The target is EDRF1 TPR repeats region domain-containing protein, from Rotaria socialis.

Target sequence: MGAYWMNKCAQAAKNFDHEAAKEVKDQFRKSFESFDAGIQAFEKINDKSNIALLHSKLGRLMSYYAQFYAPVVNGVRQEFYQQKRQSYQKAFDYFHRGLKLIENRPDLSDIYRTLSWELSNTYFTMATSLQDYAPLITMSQDDIEKEIIDCMTRALKHLDIELNTPSSHRYTLAKYRAATIHHRLASLLHNPP

Starting nanobody, numbered sequentially along the chain: QVQLVESGGGLVQPGGRLRLSCAASGFTFLRARMQWYRQSPGTERELVAAIDSTFNDIDYGDSVKGRFTISRDNAKTTVYLEMNSLKPEDTATYYCSARAAGKRYWGRGTQVTVSS

Folding the sequences together gives this model.
């Protein structure tokens, strides 16, 4: 499940090959079925560790699917944006279910931090997607900006665990990401004359 | 235990319409891909329509696009196939199918006959 999927999806969704778009959708469905089957199997033995990790994978899958909705249609409709938003919301739901499942398991803190990192990264991805496609979205610019600020704020909130763990392998990346978010928030809040 | 029970088939004139229903149980309906297939004697089963709530995705076979509509009622765990502008070549046994957790399940089928 890599970046080349997103590139194939964007090309197939627009103007060159409906069969390629169909193949990419089939791959998303197969991935979902595999992870869902894994969750059902681990639920039977109450393996919360693996259930939480599979929720992280489902969250990433839905984030990649949200990015599949590249705005190439003449005059981006609000309906198109709403489908992208719906996929991101499903990603957040999967991450939160994983976090809630293990919130009372301090022995699984590494998994908890991984889920928080994935959740933060997904909010950041959604915010950058909104910035990249803002000219093609039929929402008011004020509403788009408010949603970007909200996503960036939530991304920063979920970085707190890593930012307070200097020994984490993600610590340097978390600091870089937080700096990036602060820079973009400053840029958004400063409307130069 | 998975059950898929089709209903609503019958005899109809060309240009007519029918509505098929498939009542589903024994699996997580919201996470399943629900499908309609059809088969005429001497042919392979072919996909008619599919609906998937996880990816908000609906697919139709080329021969039925614009004439058939698939929908679902999550509260009743039922999937529907609205068939309009029926043609004699739509005559077939229509099967409800579910794909869930890596397995495929089939209903018993319902006969649709479009007499010329």

Nothing here is measured in a lab: the structures and the effect of every mutation are computed predictions.

## Candidate 1: A101→L

The binder's A101, in CDR3, only grazes target residues D36, A37 and Q40. With leucine there, predicted affinity decreases. The model cannot place this candidate reliably, but a larger hydrophobic side chain may sit poorly on such a polar patch. The starting design remains the incumbent.

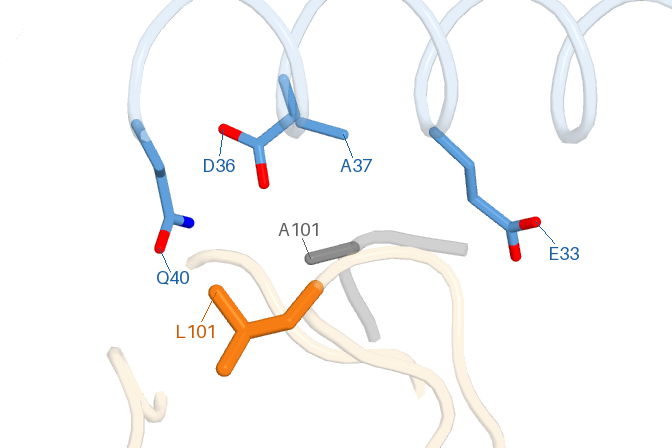
A101→L near target D36, A37 and Q40, with the old side chain gray, the new one orange and target residues blue. Here and below, any dashes link polar atoms that lie close in one sampled model; the description keeps to bonds found in a majority of the models.

## Candidate 2: F55→W

In CDR2, F55 rests against target F28, R29, F32, M62 and Y65, with a backbone hydrogen bond to Y65. Tryptophan decreases predicted affinity, and no trustworthy pose emerges. This largely hydrophobic site probably fits a single ring better than a double one. F55 stays.

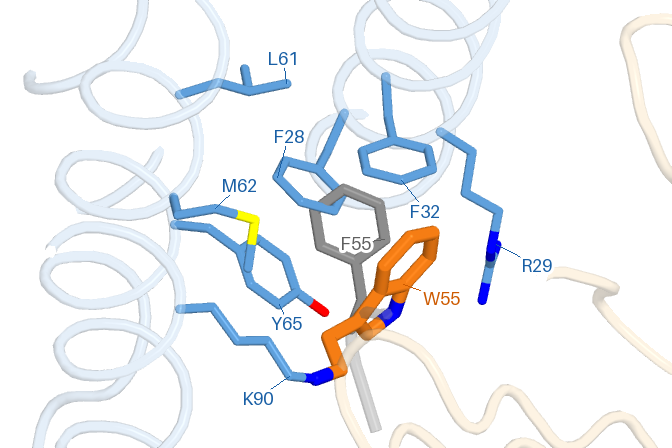
F55→W among target F28, R29, F32, M62 and Y65.

## Candidate 3: T54→M

The neighboring T54 lies against target F32 and M62, and its backbone hydrogen-bonds to target K90. Predicted affinity decreases with methionine. The binding mode becomes uncertain; perhaps the long, flexible side chain needs more room than the site offers. The incumbent stands.

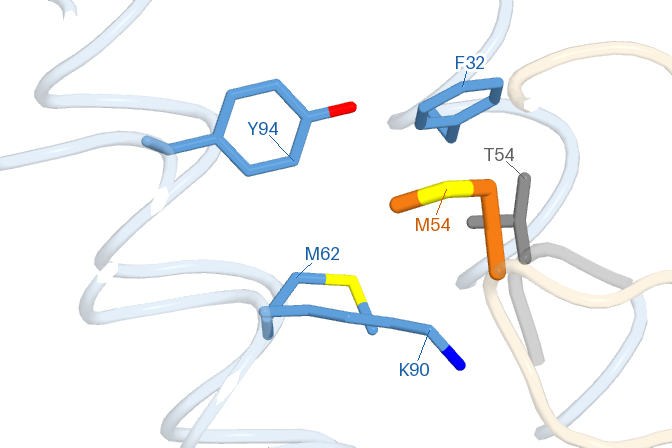
T54→M beside target F32, M62 and K90.

## Candidate 4: N56→T

N56, also in CDR2, forms a hydrogen bond with target Q86. The mutation brings a decrease in predicted affinity and is dropped. There is no dependable pose to inspect, though threonine's shorter, branched side chain may fail to reach Q86 as the amide does.

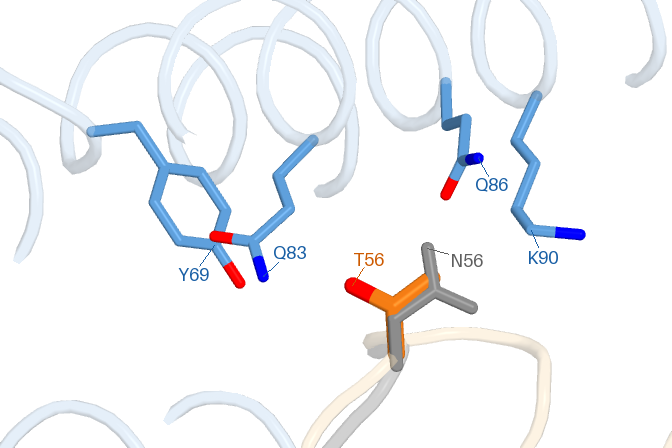
N56→T near target Y69, Q83, Q86 and K90.

## Candidate 5: R33→E

The binder's R33, in CDR1, presses against target R29, bringing two positive charges together. Reversing the charge increases predicted affinity, and this candidate becomes the incumbent.

The new E33 makes only light contact with target K25 and R29, so relief from repulsion is the likely benefit. Nearby contacts also rearrange. Target R29 gains hydrogen bonds with binder T54 and the backbone of binder R31, while losing its salt bridges to binder D57 and D59. D57 now hydrogen-bonds to target Y65.

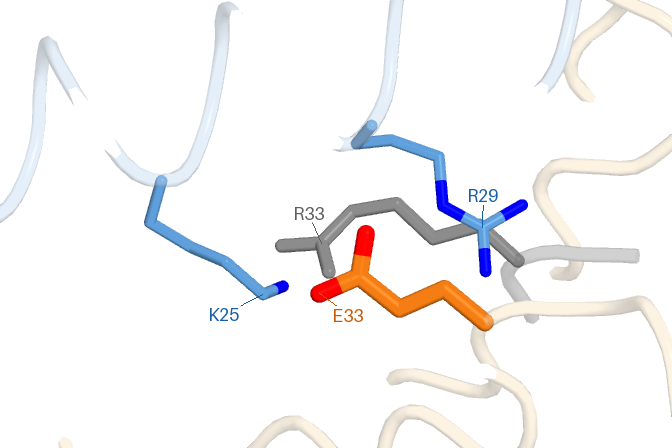
R33→E facing target K25 and R29.

## Candidate 6: R31→N

R31 of CDR1 lies along target F32 and D36, forms a salt bridge with D36, and hydrogen-bonds through its backbone to R29. Asparagine leaves predicted affinity essentially unchanged, so the incumbent is retained.

N31 keeps the backbone bond and the F32 contact, and trades the salt bridge for a hydrogen bond to D36. Elsewhere, binder D57 loses its bond to target Y65. A neutral polar partner for D36 appears to serve about as well as arginine.

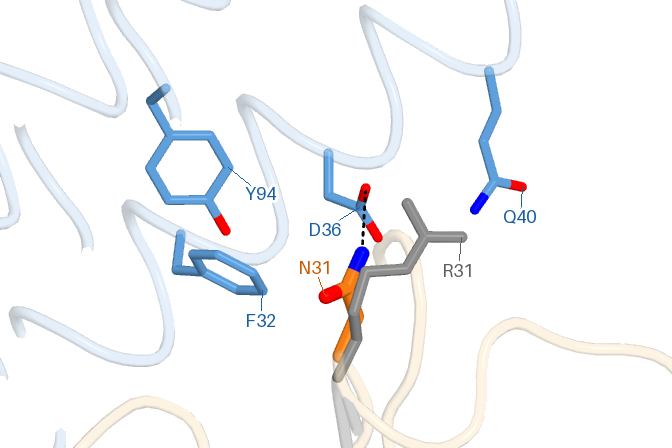
R31→N near target F32, D36 and Q40.

## Candidate 7: R99→H

From CDR3, R99 forms salt bridges with target D26 and E33 and leans on target R29. Predicted affinity decreases sharply with histidine, and the model finds no convincing pose. Shorter and mostly uncharged, histidine is unlikely to span the two acidic residues. R99 stays.

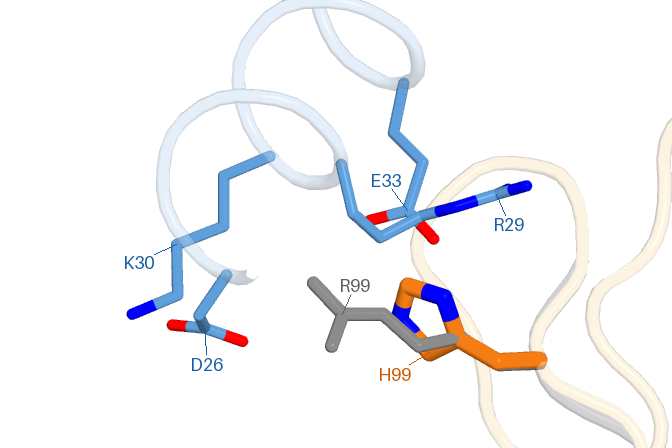
R99→H laid onto the incumbent's pose, with target D26, R29, K30 and E33.

## Candidate 8: G102→S

G102, further along CDR3, just brushes the target's E33. With serine, predicted affinity holds about level, and the mutation is not kept. S102 touches that residue just as lightly, which suggests that a small side chain is tolerated but adds little. A salt bridge also appears between binder E33 and target K25, without evident benefit.

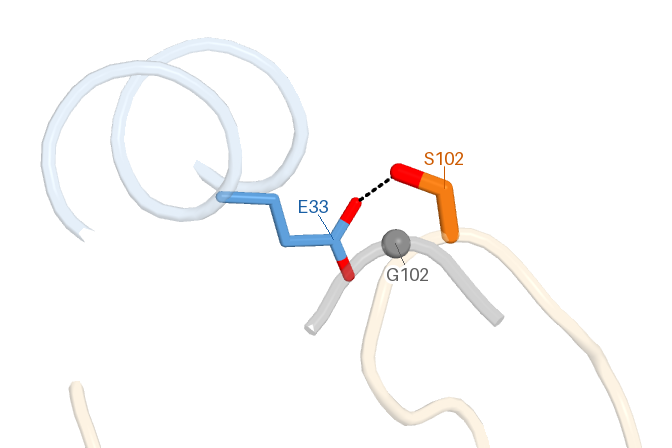
G102→S beside target E33.

## Candidate 9: A32→W

The binder's A32, in CDR1, has only marginal contact with target R29. Tryptophan causes a large decrease in predicted affinity and is discarded. No reliable pose is found, but the bulky ring may crowd R29 or distort the loop. Sparse contact does not necessarily mean spare room.

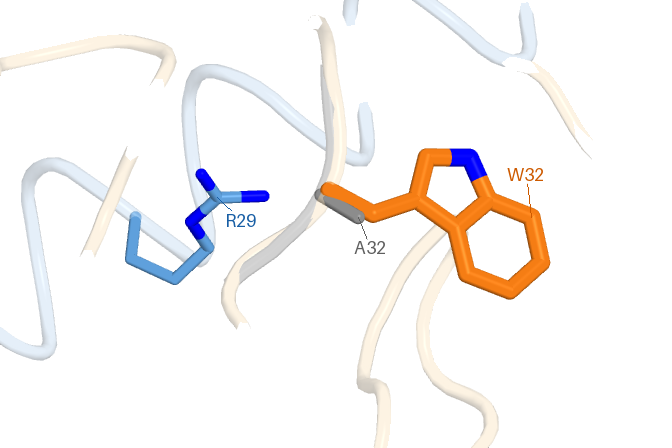
A32→W laid onto the incumbent's pose, next to target R29.

## Candidate 10: T54→V

In the incumbent, T54 hydrogen-bonds to target R29, rests on F32 and keeps its backbone bond to K90. Valine swaps the hydroxyl for a methyl group. Predicted affinity increases greatly, making this candidate the new incumbent.

V54 gives up the R29 bond but keeps the other two contacts, and binder E33 gains a salt bridge with target K25. That bridge also appears in candidate 8, so it probably cannot explain the gain alone. Taken with the methionine result, the site beside F32 seems to prefer a side chain that is both nonpolar and compact.

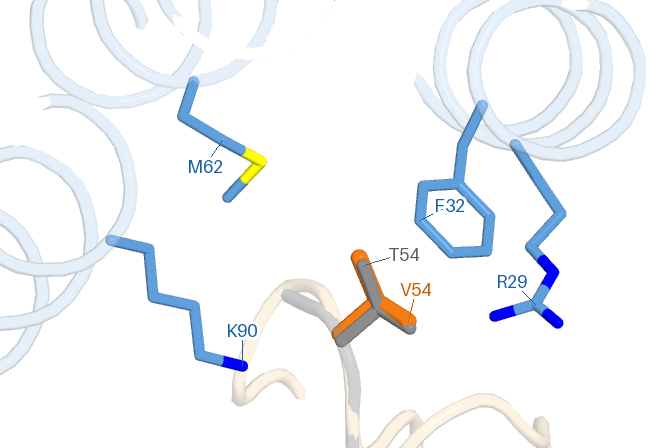
T54→V among target R29, F32, M62 and K90.

## Candidate 11: G102→Y

Here G102, still barely in contact with target E33, is replaced by a large aromatic residue. Predicted affinity decreases, and glycine stays. Y102 lies against target E33 and S34 and hydrogen-bonds to the S34 backbone, so the contacts do not explain the loss. Since serine is tolerated, the bulk may strain the loop or shield the acidic E33 from water.

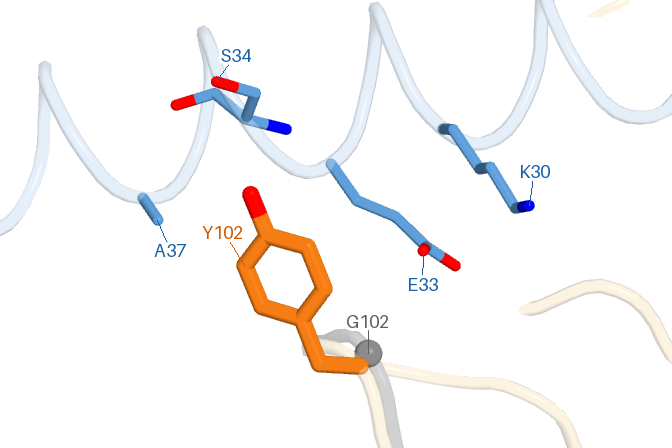
G102→Y near target K30, E33, S34 and A37.

## Candidate 12: R31→K

R31 retains its contacts with target R29, F32 and D36, and in this incumbent it also sits near the positively charged target R97. Lysine increases predicted affinity and is carried forward.

K31 preserves the backbone bond, the packing and the D36 salt bridge, but no longer lies close to R97. It probably keeps the attraction with less repulsion. Asparagine, by removing the charge altogether, may have given up as much as it gained.

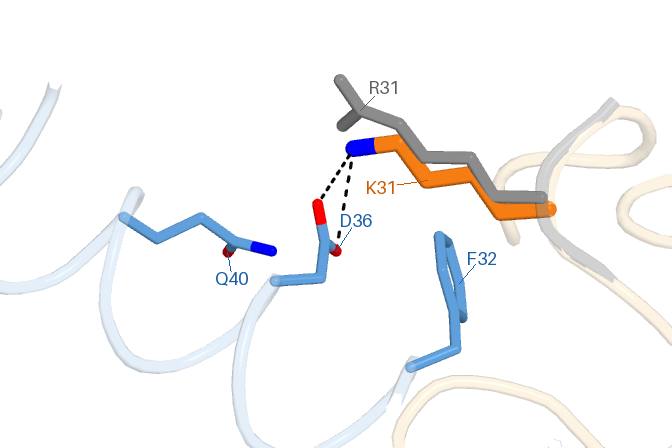
R31→K near target F32, D36 and Q40.

## Candidate 13: D52→M

D52, in CDR2, forms salt bridges with both target K25 and R29. A steep decrease in predicted affinity follows the change to methionine, and the pose can no longer be trusted. A nonpolar side chain presumably leaves these two positive charges without a shared partner. The incumbent is unchanged.

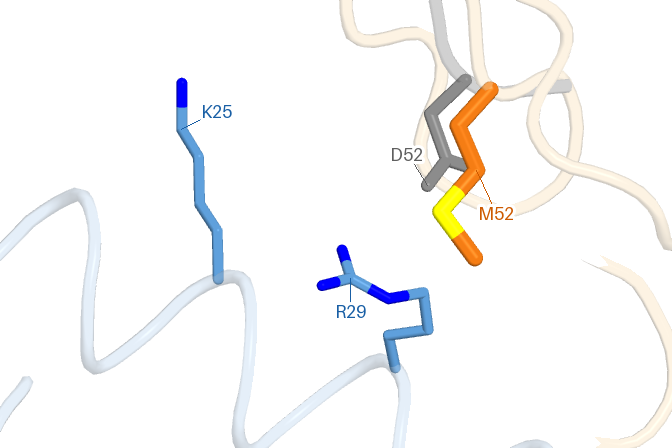
D52→M facing target K25 and R29.

## Candidate 14: R99→K

This mutation keeps the positive charge of R99, which bridges target D26 and E33 while lying against the like-charged R29. Predicted affinity decreases, so arginine is retained. K99 holds only the salt bridge to D26. Together with the histidine result, this suggests that arginine's long, broad side chain is needed to engage both acids at once.

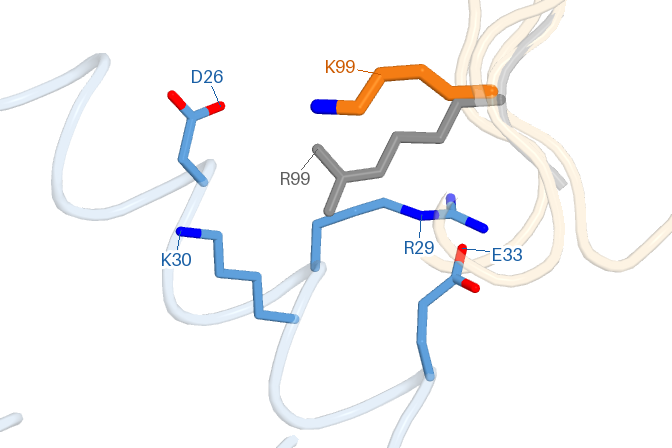
R99→K among target D26, R29, K30 and E33.

## Candidate 15: D52→N

Asparagine keeps the shape of D52 but removes the charge that pairs with target K25 and R29. Predicted affinity decreases heavily, and the mutation is rejected.

N52 only skims R29. Binder E33 switches its salt bridge from K25 to R29, and binder D59 picks up K25. Binder K31 loses its backbone bond to R29, and F55 its contact with K25. As both replacements at position 52 fare badly, the negative charge itself appears to organize this region.

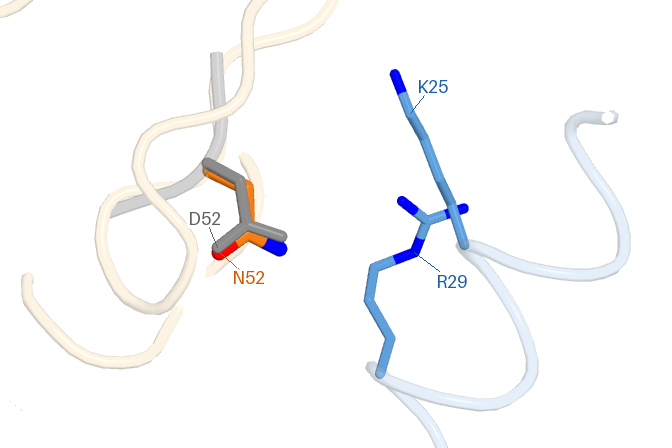
D52→N facing target K25 and R29.

## What the predictions favor

The best design is candidate 12, carrying R33→E, T54→V and R31→K. Its modelled interface is confident, and its predicted affinity is far above that of the starting nanobody.

Final sequence: QVQLVESGGGLVQPGGRLRLSCAASGFTFLKAEMQWYRQSPGTERELVAAIDSVFNDIDYGDSVKGRFTISRDNAKTTVYLEMNSLKPEDTATYYCSARAAGKRYWGRGTQVTVSS

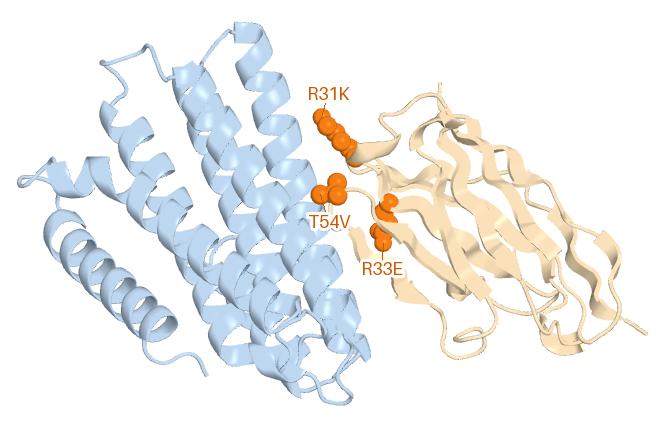
The whole final complex, with the target pale blue, the binder pale orange and the side chains that differ from the start as orange spheres.

The predictions favor a binder that matches the charges along the target's helices. Target K25 and R29 call for acidic partners: binder D52 engages both, while binder E33 and D57 pair with K25. Target D26 and E33 are best served by arginine at binder position 99, and target D36 by lysine at position 31.

Beside these charges, the hydrophobic patch around target F28, F32, M62 and Y65 favors phenylalanine at binder position 55 and a compact valine at 54. The backbones of binder S53 and V54 hydrogen-bond to target K90, and asparagine is preferred over threonine at position 56, next to target Q86.

The modelled results argue against a positive charge at binder position 33, a neutral residue at 52, or a shorter replacement for R99. They also discourage bulky substitutions at positions 32, 54, 55, 101 and 102, even where the larger side chain adds contacts.